User: How can a nanobody grip a surface where greasy side chains sit among charged and polar ones? The target is a bacterial DUF2442 domain-containing protein.

Target: MNPRVKAVKARDDYKLEITFSNGEVGMYDCSPLLNFGVFTELKDKIYFQQARAAHGTVVWPHEQDICPDTSYLDSVKIKKSPNKSLQRTGTKSRASTEFCRSAK

Starting nanobody: QVKLQESGGGLVQPGESLTLSCAVSVRDLTIIYLGWYRQAPGKQREMVASINDYGEIGYLDSVKGRFTVSRDNTKNTVKLQMNSLKPEDTAIYYCNAIAAYDDGYLSYWGQGTQVTVSS

Backbone model:
Amino acid sequence: MNPRVKAVKARDDYKLEITFSNGEVGMYDCSPLLNFGVFTELKDKIYFQQARAAHGTVVWPHEQDICPDTSYLDSVKIKKSPNKSLQRTGTKSRASTEFCRSAK
Amino acid sequence: QVKLQESGGGLVQPGESLTLSCAVSVRDLTIIYLGWYRQAPGKQREMVASINDYGEIGYLDSVKGRFTVSRDNTKNTVKLQMNSLKPEDTAIYYCNAIAAYDDGYLSYWGQGTQVTVSS
Repeated sequence: MNPRVKAVKARDDYKLEITFSNGEVGMYDCSPLLNFGVFTELKDKIYFQQARAAHGTVVWPHEQDICPDTSYLDSVKIKKSPNKSLQRTGTKSRASTEFCRSAK
Repeated sequence: QVKLQESGGGLVQPGESLTLSCAVSVRDLTIIYLGWYRQAPGKQREMVASINDYGEIGYLDSVKGRFTVSRDNTKNTVKLQMNSLKPEDTAIYYCNAIAAYDDGYLSYWGQGTQVTVSS
């Protein structure tokens, strides 16, 4: 099971800085989502800033969420946990599980 | 806990103005986001104007320069000044408030107020 989202900060250019349960920190780019379904609302940067970590993933107030596996596999890792860590730079299978709760 | 009531809708001619108001009744919660949304028949709901608890404001591109959102903290109201109205602005307008709590959100919507711009 991939690490889960523990904390999130919204950054410039529709990027999220995500701290994972294993201590890794990754940068997730939301810009490819902005033209699809409920994620079009994220184009408003005031709304995008409302991202929060909940239930092991990133959520927004009107029930947009990112698939937990996709958030880890597609993020670019920039830090590691101190001891032993797993790091994946994302490929494979994420296409079949993207936006596990994207539709409303 | 939070109740929203929109007012100020009506029927107007193109080029005229309307002011929408949203009365926010809140108890034991902090509102972190207020937004005006609209939905025209056969279309998806879209954000029109938003304001966060720091006073930062976002607008839908098609209304920039014509619409102005403002907040009066002493009366717990948010207003949408709509100038230079066009038939394309015809929609039901909704007020949305979002409150944060420990690890989640509470989202509240008003009943909506109809704005009709005749041609």

Model: It has to cover nonpolar groups, such as target I46, W60 and P61, while leaving polar ones, such as target D44, R52 and H62, with water or a hydrogen-bond partner. Every structure here, and every gain, loss or lack of change, is computed rather than measured. Numbering runs sequentially along each chain, not by an antibody scheme. Each step mutates the template, meaning the best design so far.

User: Binder S50, in CDR2, hydrogen-bonds to target D44 and rests against I46. What does S50Y do?

Model: Computed binding goes down sharply. No reliable pose emerges, so the new contacts are unknown, but a ring may be too large for the serine's space.

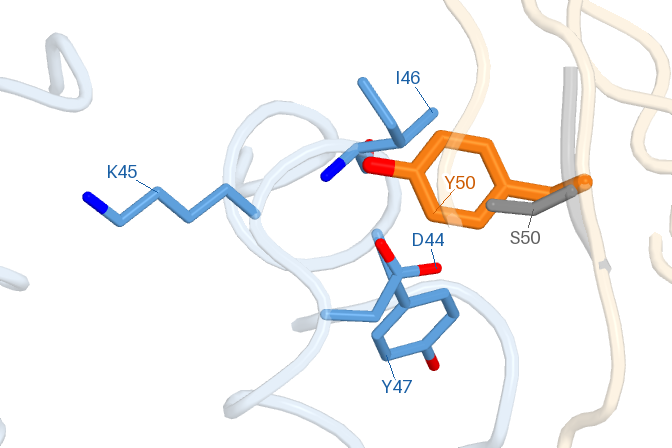
S50Y is overlaid on the template's pose near target D44, K45, I46 and Y47, with the old side chain gray, the new one orange and target residues blue. Only one of the repeated predictions is pictured each time, with dashes for its possible hydrogen bonds; the text goes by what most predictions agree on, which may be fewer bonds.

User: Binder A100, in CDR3, only grazes target R52. How does A100L fare?

Model: Computed binding is about the same, so alanine stays. Leucine does lie against target R52, but the added contact brings no clear benefit.

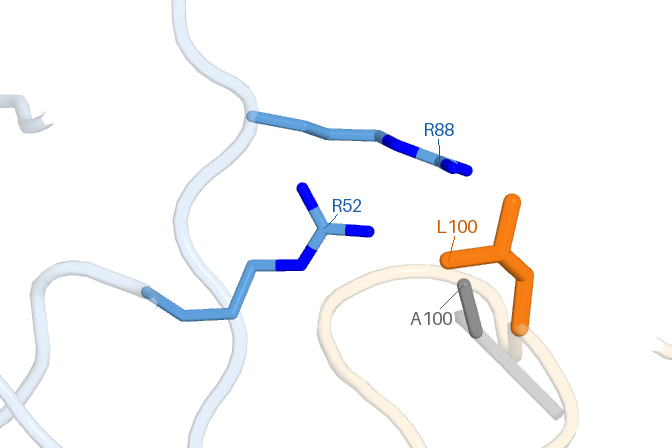
A100L is shown near target R52 and R88, with the old binder overlaid on the new pose.

User: In CDR3, binder Y105 hydrogen-bonds to target R52 and the Q50 backbone, and contacts R52, W60 and P61. What about Y105F?

Model: This variant is predicted to bind more tightly and becomes the template. Both hydrogen bonds go, but the ring keeps its packing and adds target V59, while the binder's Y101 backbone bonds to target R52. The patch may suit a wholly nonpolar ring better.

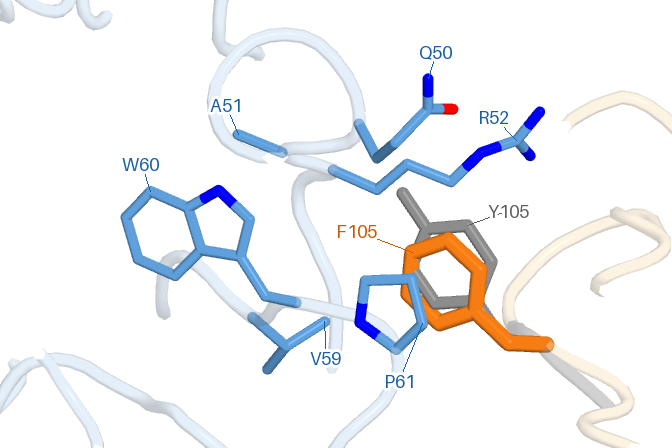
Y105F is shown with target Q50, A51, R52, V59, W60 and P61.

User: Binder N52, in CDR2, sits against target I46 and hydrogen-bonds to Q49. What follows from N52D?

Model: The mutation is computed to be strongly unfavorable, and no trustworthy pose results. Aspartate lacks the amide's hydrogen-bond donor, and its charge is probably costly beside target I46.

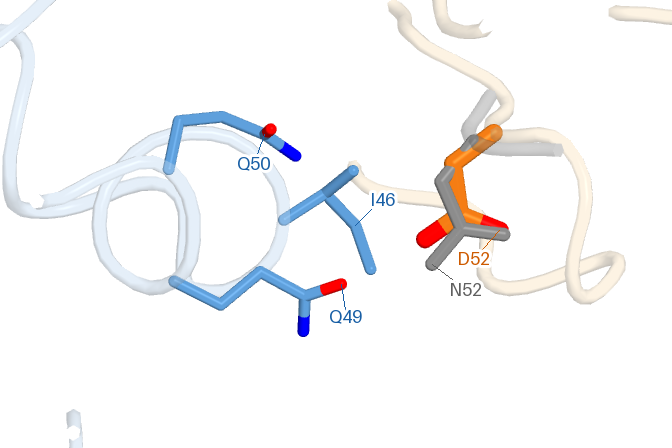
N52D is overlaid on the template's pose near target I46, Q49 and Q50.

User: And I57T, where the binder's CDR2 just brushes target I46?

Model: Computed binding goes up, and the template takes on T57. Its contact with target I46 stays marginal, and the bond from the binder's Y101 backbone to target R52 disappears. The contacts do not explain the gain.

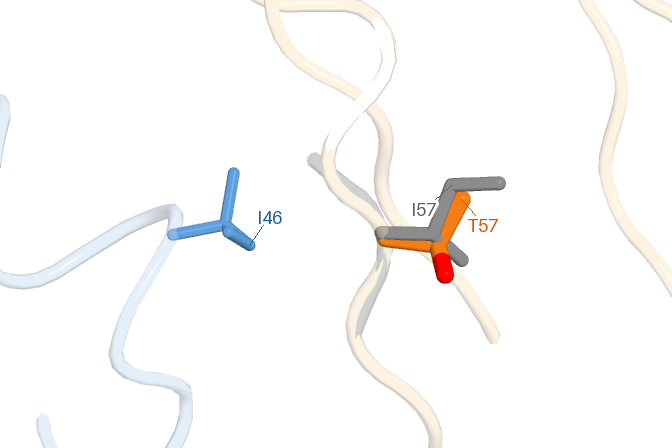
I57T is shown beside target I46, with the old binder overlaid on the new pose.

User: Binder I98, in CDR3, leans on target P61. What happens with I98L?

Model: The variant is predicted to bind more weakly. Leucine still meets target P61, but binder F105 loses target V59 and W60. Moving the side chain's branch seems to disturb the nearby ring's fit.

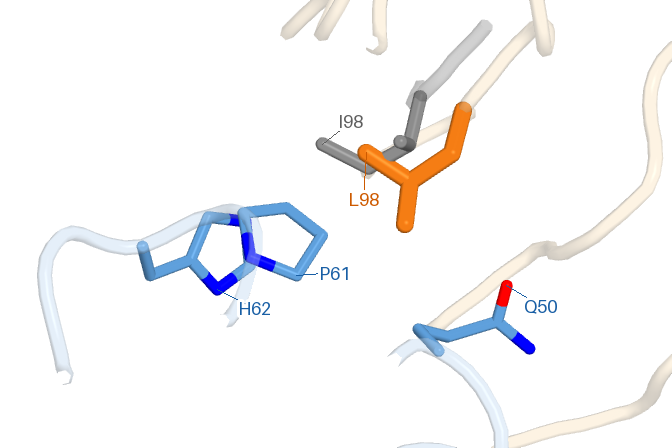
I98L is shown with target Q50, P61 and H62.

User: In this template, binder S107 in CDR3 only skims target H62. What does S107D change?

Model: It is computed to be favorable and is carried forward. Aspartate makes only glancing contact with target P61 and H62. An electrostatic benefit near the histidine is possible, though the contacts do not establish one.

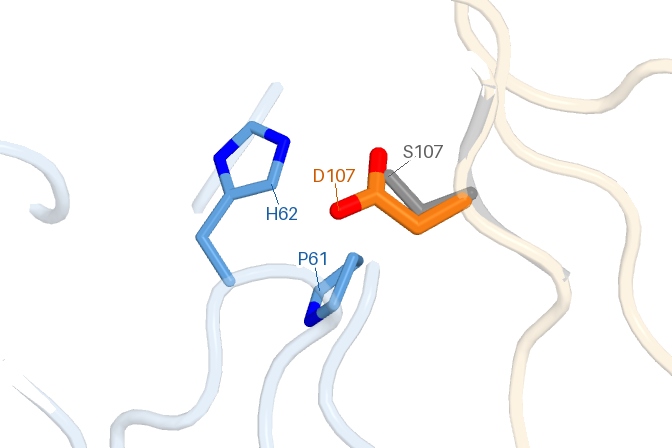
S107D is shown with target P61 and H62.

User: What about S50T, at the binder serine that bonds to target D44 and touches I46?

Model: The design is predicted to bind much more weakly. Threonine keeps both interactions and also presses on target D44, while binder M47 gains contacts with target E41 and Y47. Its extra methyl may crowd the site and shift the interface, so more contact need not mean a better fit.

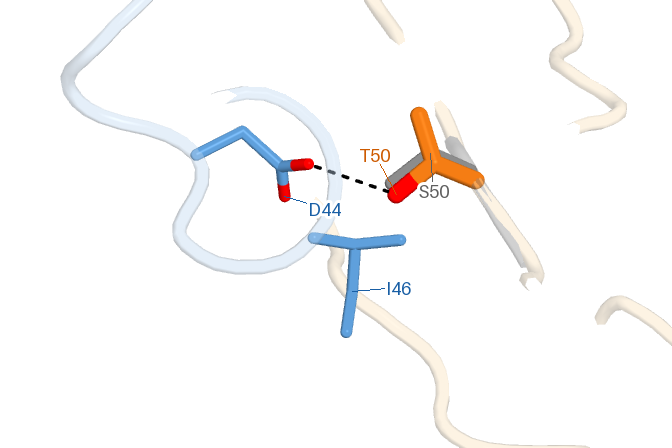
S50T is shown with target D44 and I46.

User: Binder N96, in CDR3, hydrogen-bonds to target H62. How does N96Y do?

Model: Computed binding goes down steeply. Tyrosine still bonds to target H62, but other contacts rearrange. Binder Y37 loses its bond and packing with target E41, binder I32 replaces Y33 against target Q50, and binder Y33 bonds to target D44. The bulky ring probably forces a poorer seating.

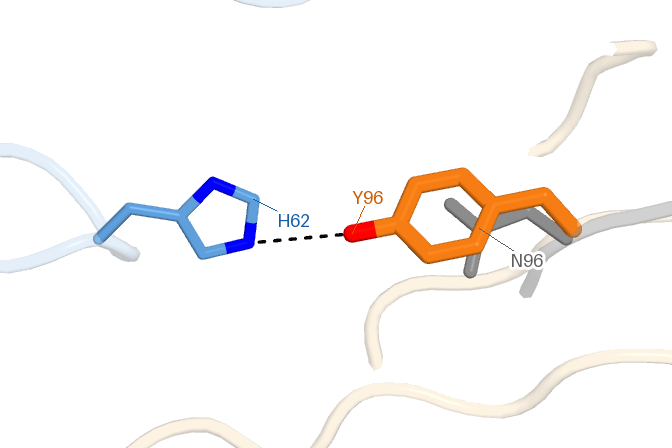
N96Y is shown beside target H62, with the old binder overlaid on the new pose.

User: Binder A100 still scarcely reaches target R52. What does A100F do?

Model: It is predicted to bind more tightly, so F100 joins the template. The ring lies against target R52, although binder Y37 loses its packing against target E41. Since leucine also reaches the arginine without a gain, the benefit may come from a cation–π interaction, the attraction between a positive group and an aromatic face.

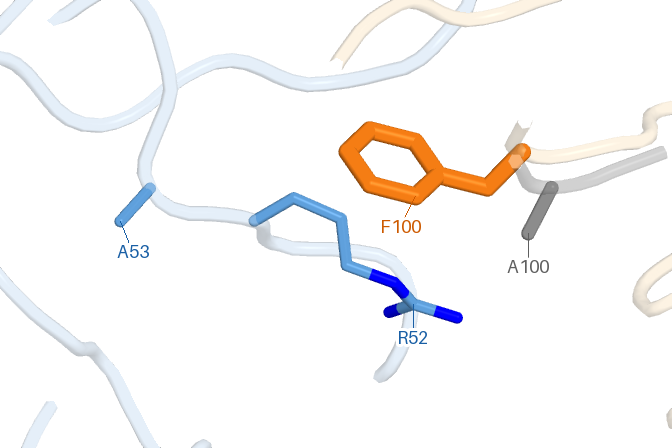
A100F is shown with target R52 and A53.

User: And S50L, which puts leucine where the binder's serine meets target D44 and I46?

Model: That is computed to be highly unfavorable, with no dependable pose. Leucine adds bulk and has no hydroxyl for target D44, and either could contribute.

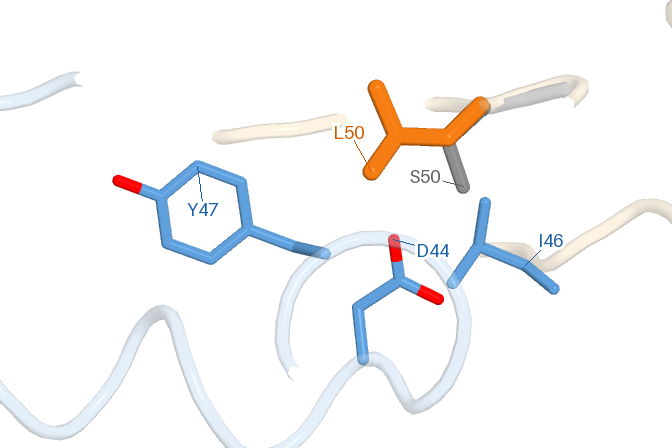
S50L is overlaid on the template's pose near target D44, I46 and Y47.

User: N96Q lengthens the binder amide that bonds to target H62. What is the result?

Model: The variant is predicted to bind far more weakly. Glutamine loses the bond and hardly meets target H62, while binder N52 loses its packing against target I46. As with tyrosine, the longer side chain seems not to fit.

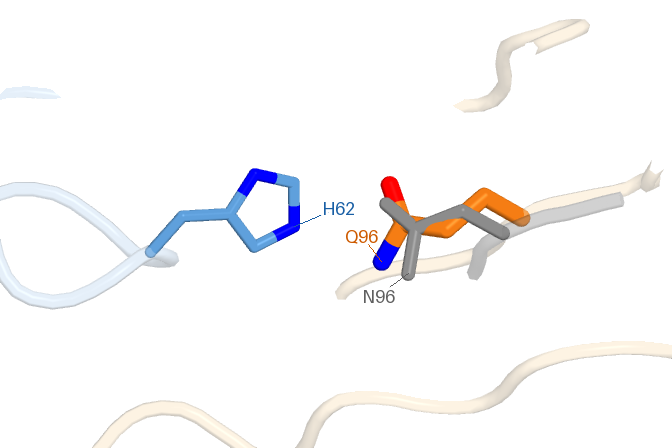
N96Q is shown with target H62.

User: Binder I32, in CDR1, lightly touches target Q50 and R52. How about I32E?

Model: Computed binding goes down. Glutamate forms a salt bridge with target R52, and binder F100 gains contact with target P61. The ion pair may not repay the cost of stripping water from the charges.

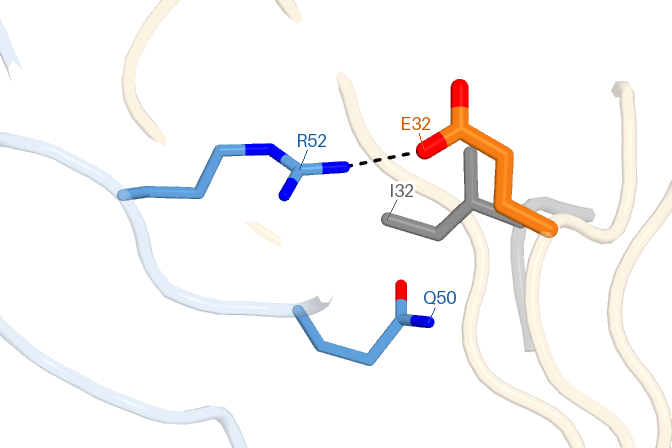
I32E is shown with target Q50 and R52.

User: Binder F105 nestles against target R52, V59, W60 and P61. What comes of F105I?

Model: The mutation is computed to be unfavorable. Isoleucine keeps target R52 and P61 but loses V59 and W60, probably because it lacks the ring's reach and flat face.

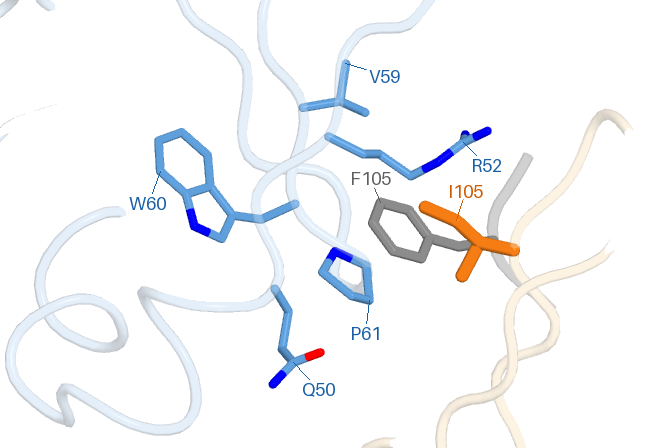
F105I is shown with target Q50, R52, V59, W60 and P61.

User: Binder E56, in CDR2, is just within reach of target I46 and Q49. What does E56N do?

Model: Computed binding is essentially unchanged, and the template keeps E56. Asparagine brushes only target I46. Binder N52 loses its bond to target Q49 while binder Y37 regains packing against target E41, changes that may offset each other.

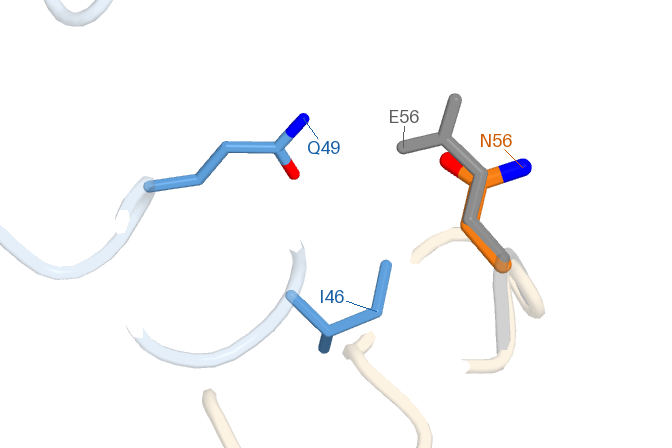
E56N is shown with target I46 and Q49.

User: And N52V, replacing the binder amide that contacts target I46 and bonds to Q49?

Model: Computed binding goes down a long way. Valine keeps the packing but loses the bond, while binder Y54 bonds to target Q49 and binder E56 settles against target I46. Since E56N loses the same bond without a penalty, valine's branched shape may also matter.

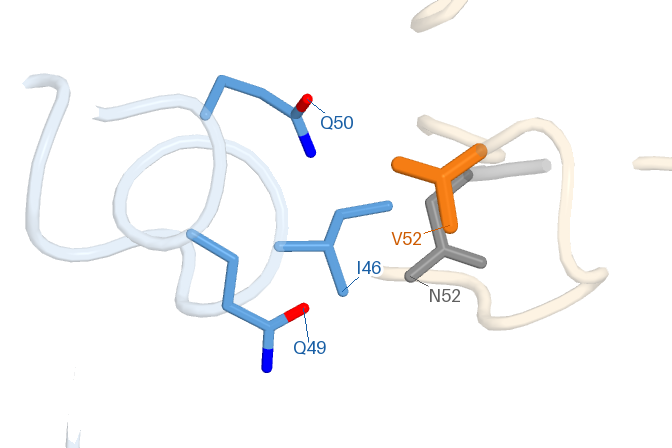
N52V is shown with target I46, Q49 and Q50.

User: Which design comes out best overall?

Model: The template carrying I57T, A100F, Y105F and S107D, which is predicted to bind far more tightly than the starting nanobody.

Final sequence: QVKLQESGGGLVQPGESLTLSCAVSVRDLTIIYLGWYRQAPGKQREMVASINDYGETGYLDSVKGRFTVSRDNTKNTVKLQMNSLKPEDTAIYYCNAIAFYDDGFLDYWGQGTQVTVSS

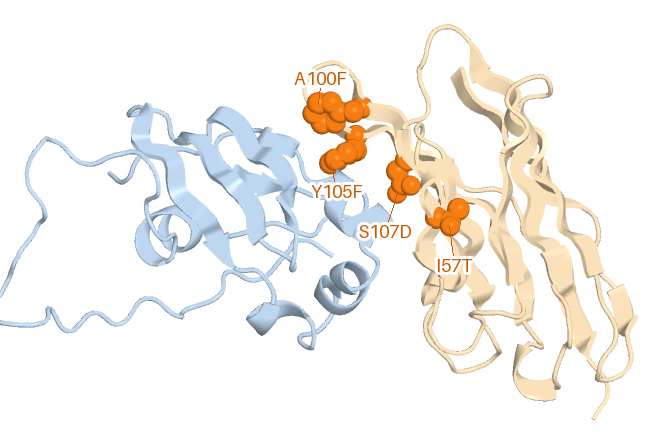
The final complex is shown with the target pale blue, the binder pale orange and the side chains changed by I57T, A100F, Y105F and S107D as orange spheres.

User: What does this target want from a binder?

Model: The predictions favor short polar side chains at three binder positions: S50 facing target D44, N52 facing target Q49 and I46, and N96 facing target H62. Every replacement tried there is computed to be strongly unfavorable, even the conservative ones.

They also favor phenylalanine at binder 100, against target R52, and at binder 105, across target R52, V59, W60 and P61, with binder I98 alongside. Binder T57 and D107 help for less clear reasons. Binder Y33, Y37, M47 and W109 complete the modelled interface, but no step tests them.

The predictions argue against extra bulk at binder 50 or 96, aspartate or valine at 52, leucine at 98, glutamate at 32, and giving up the ring at 105.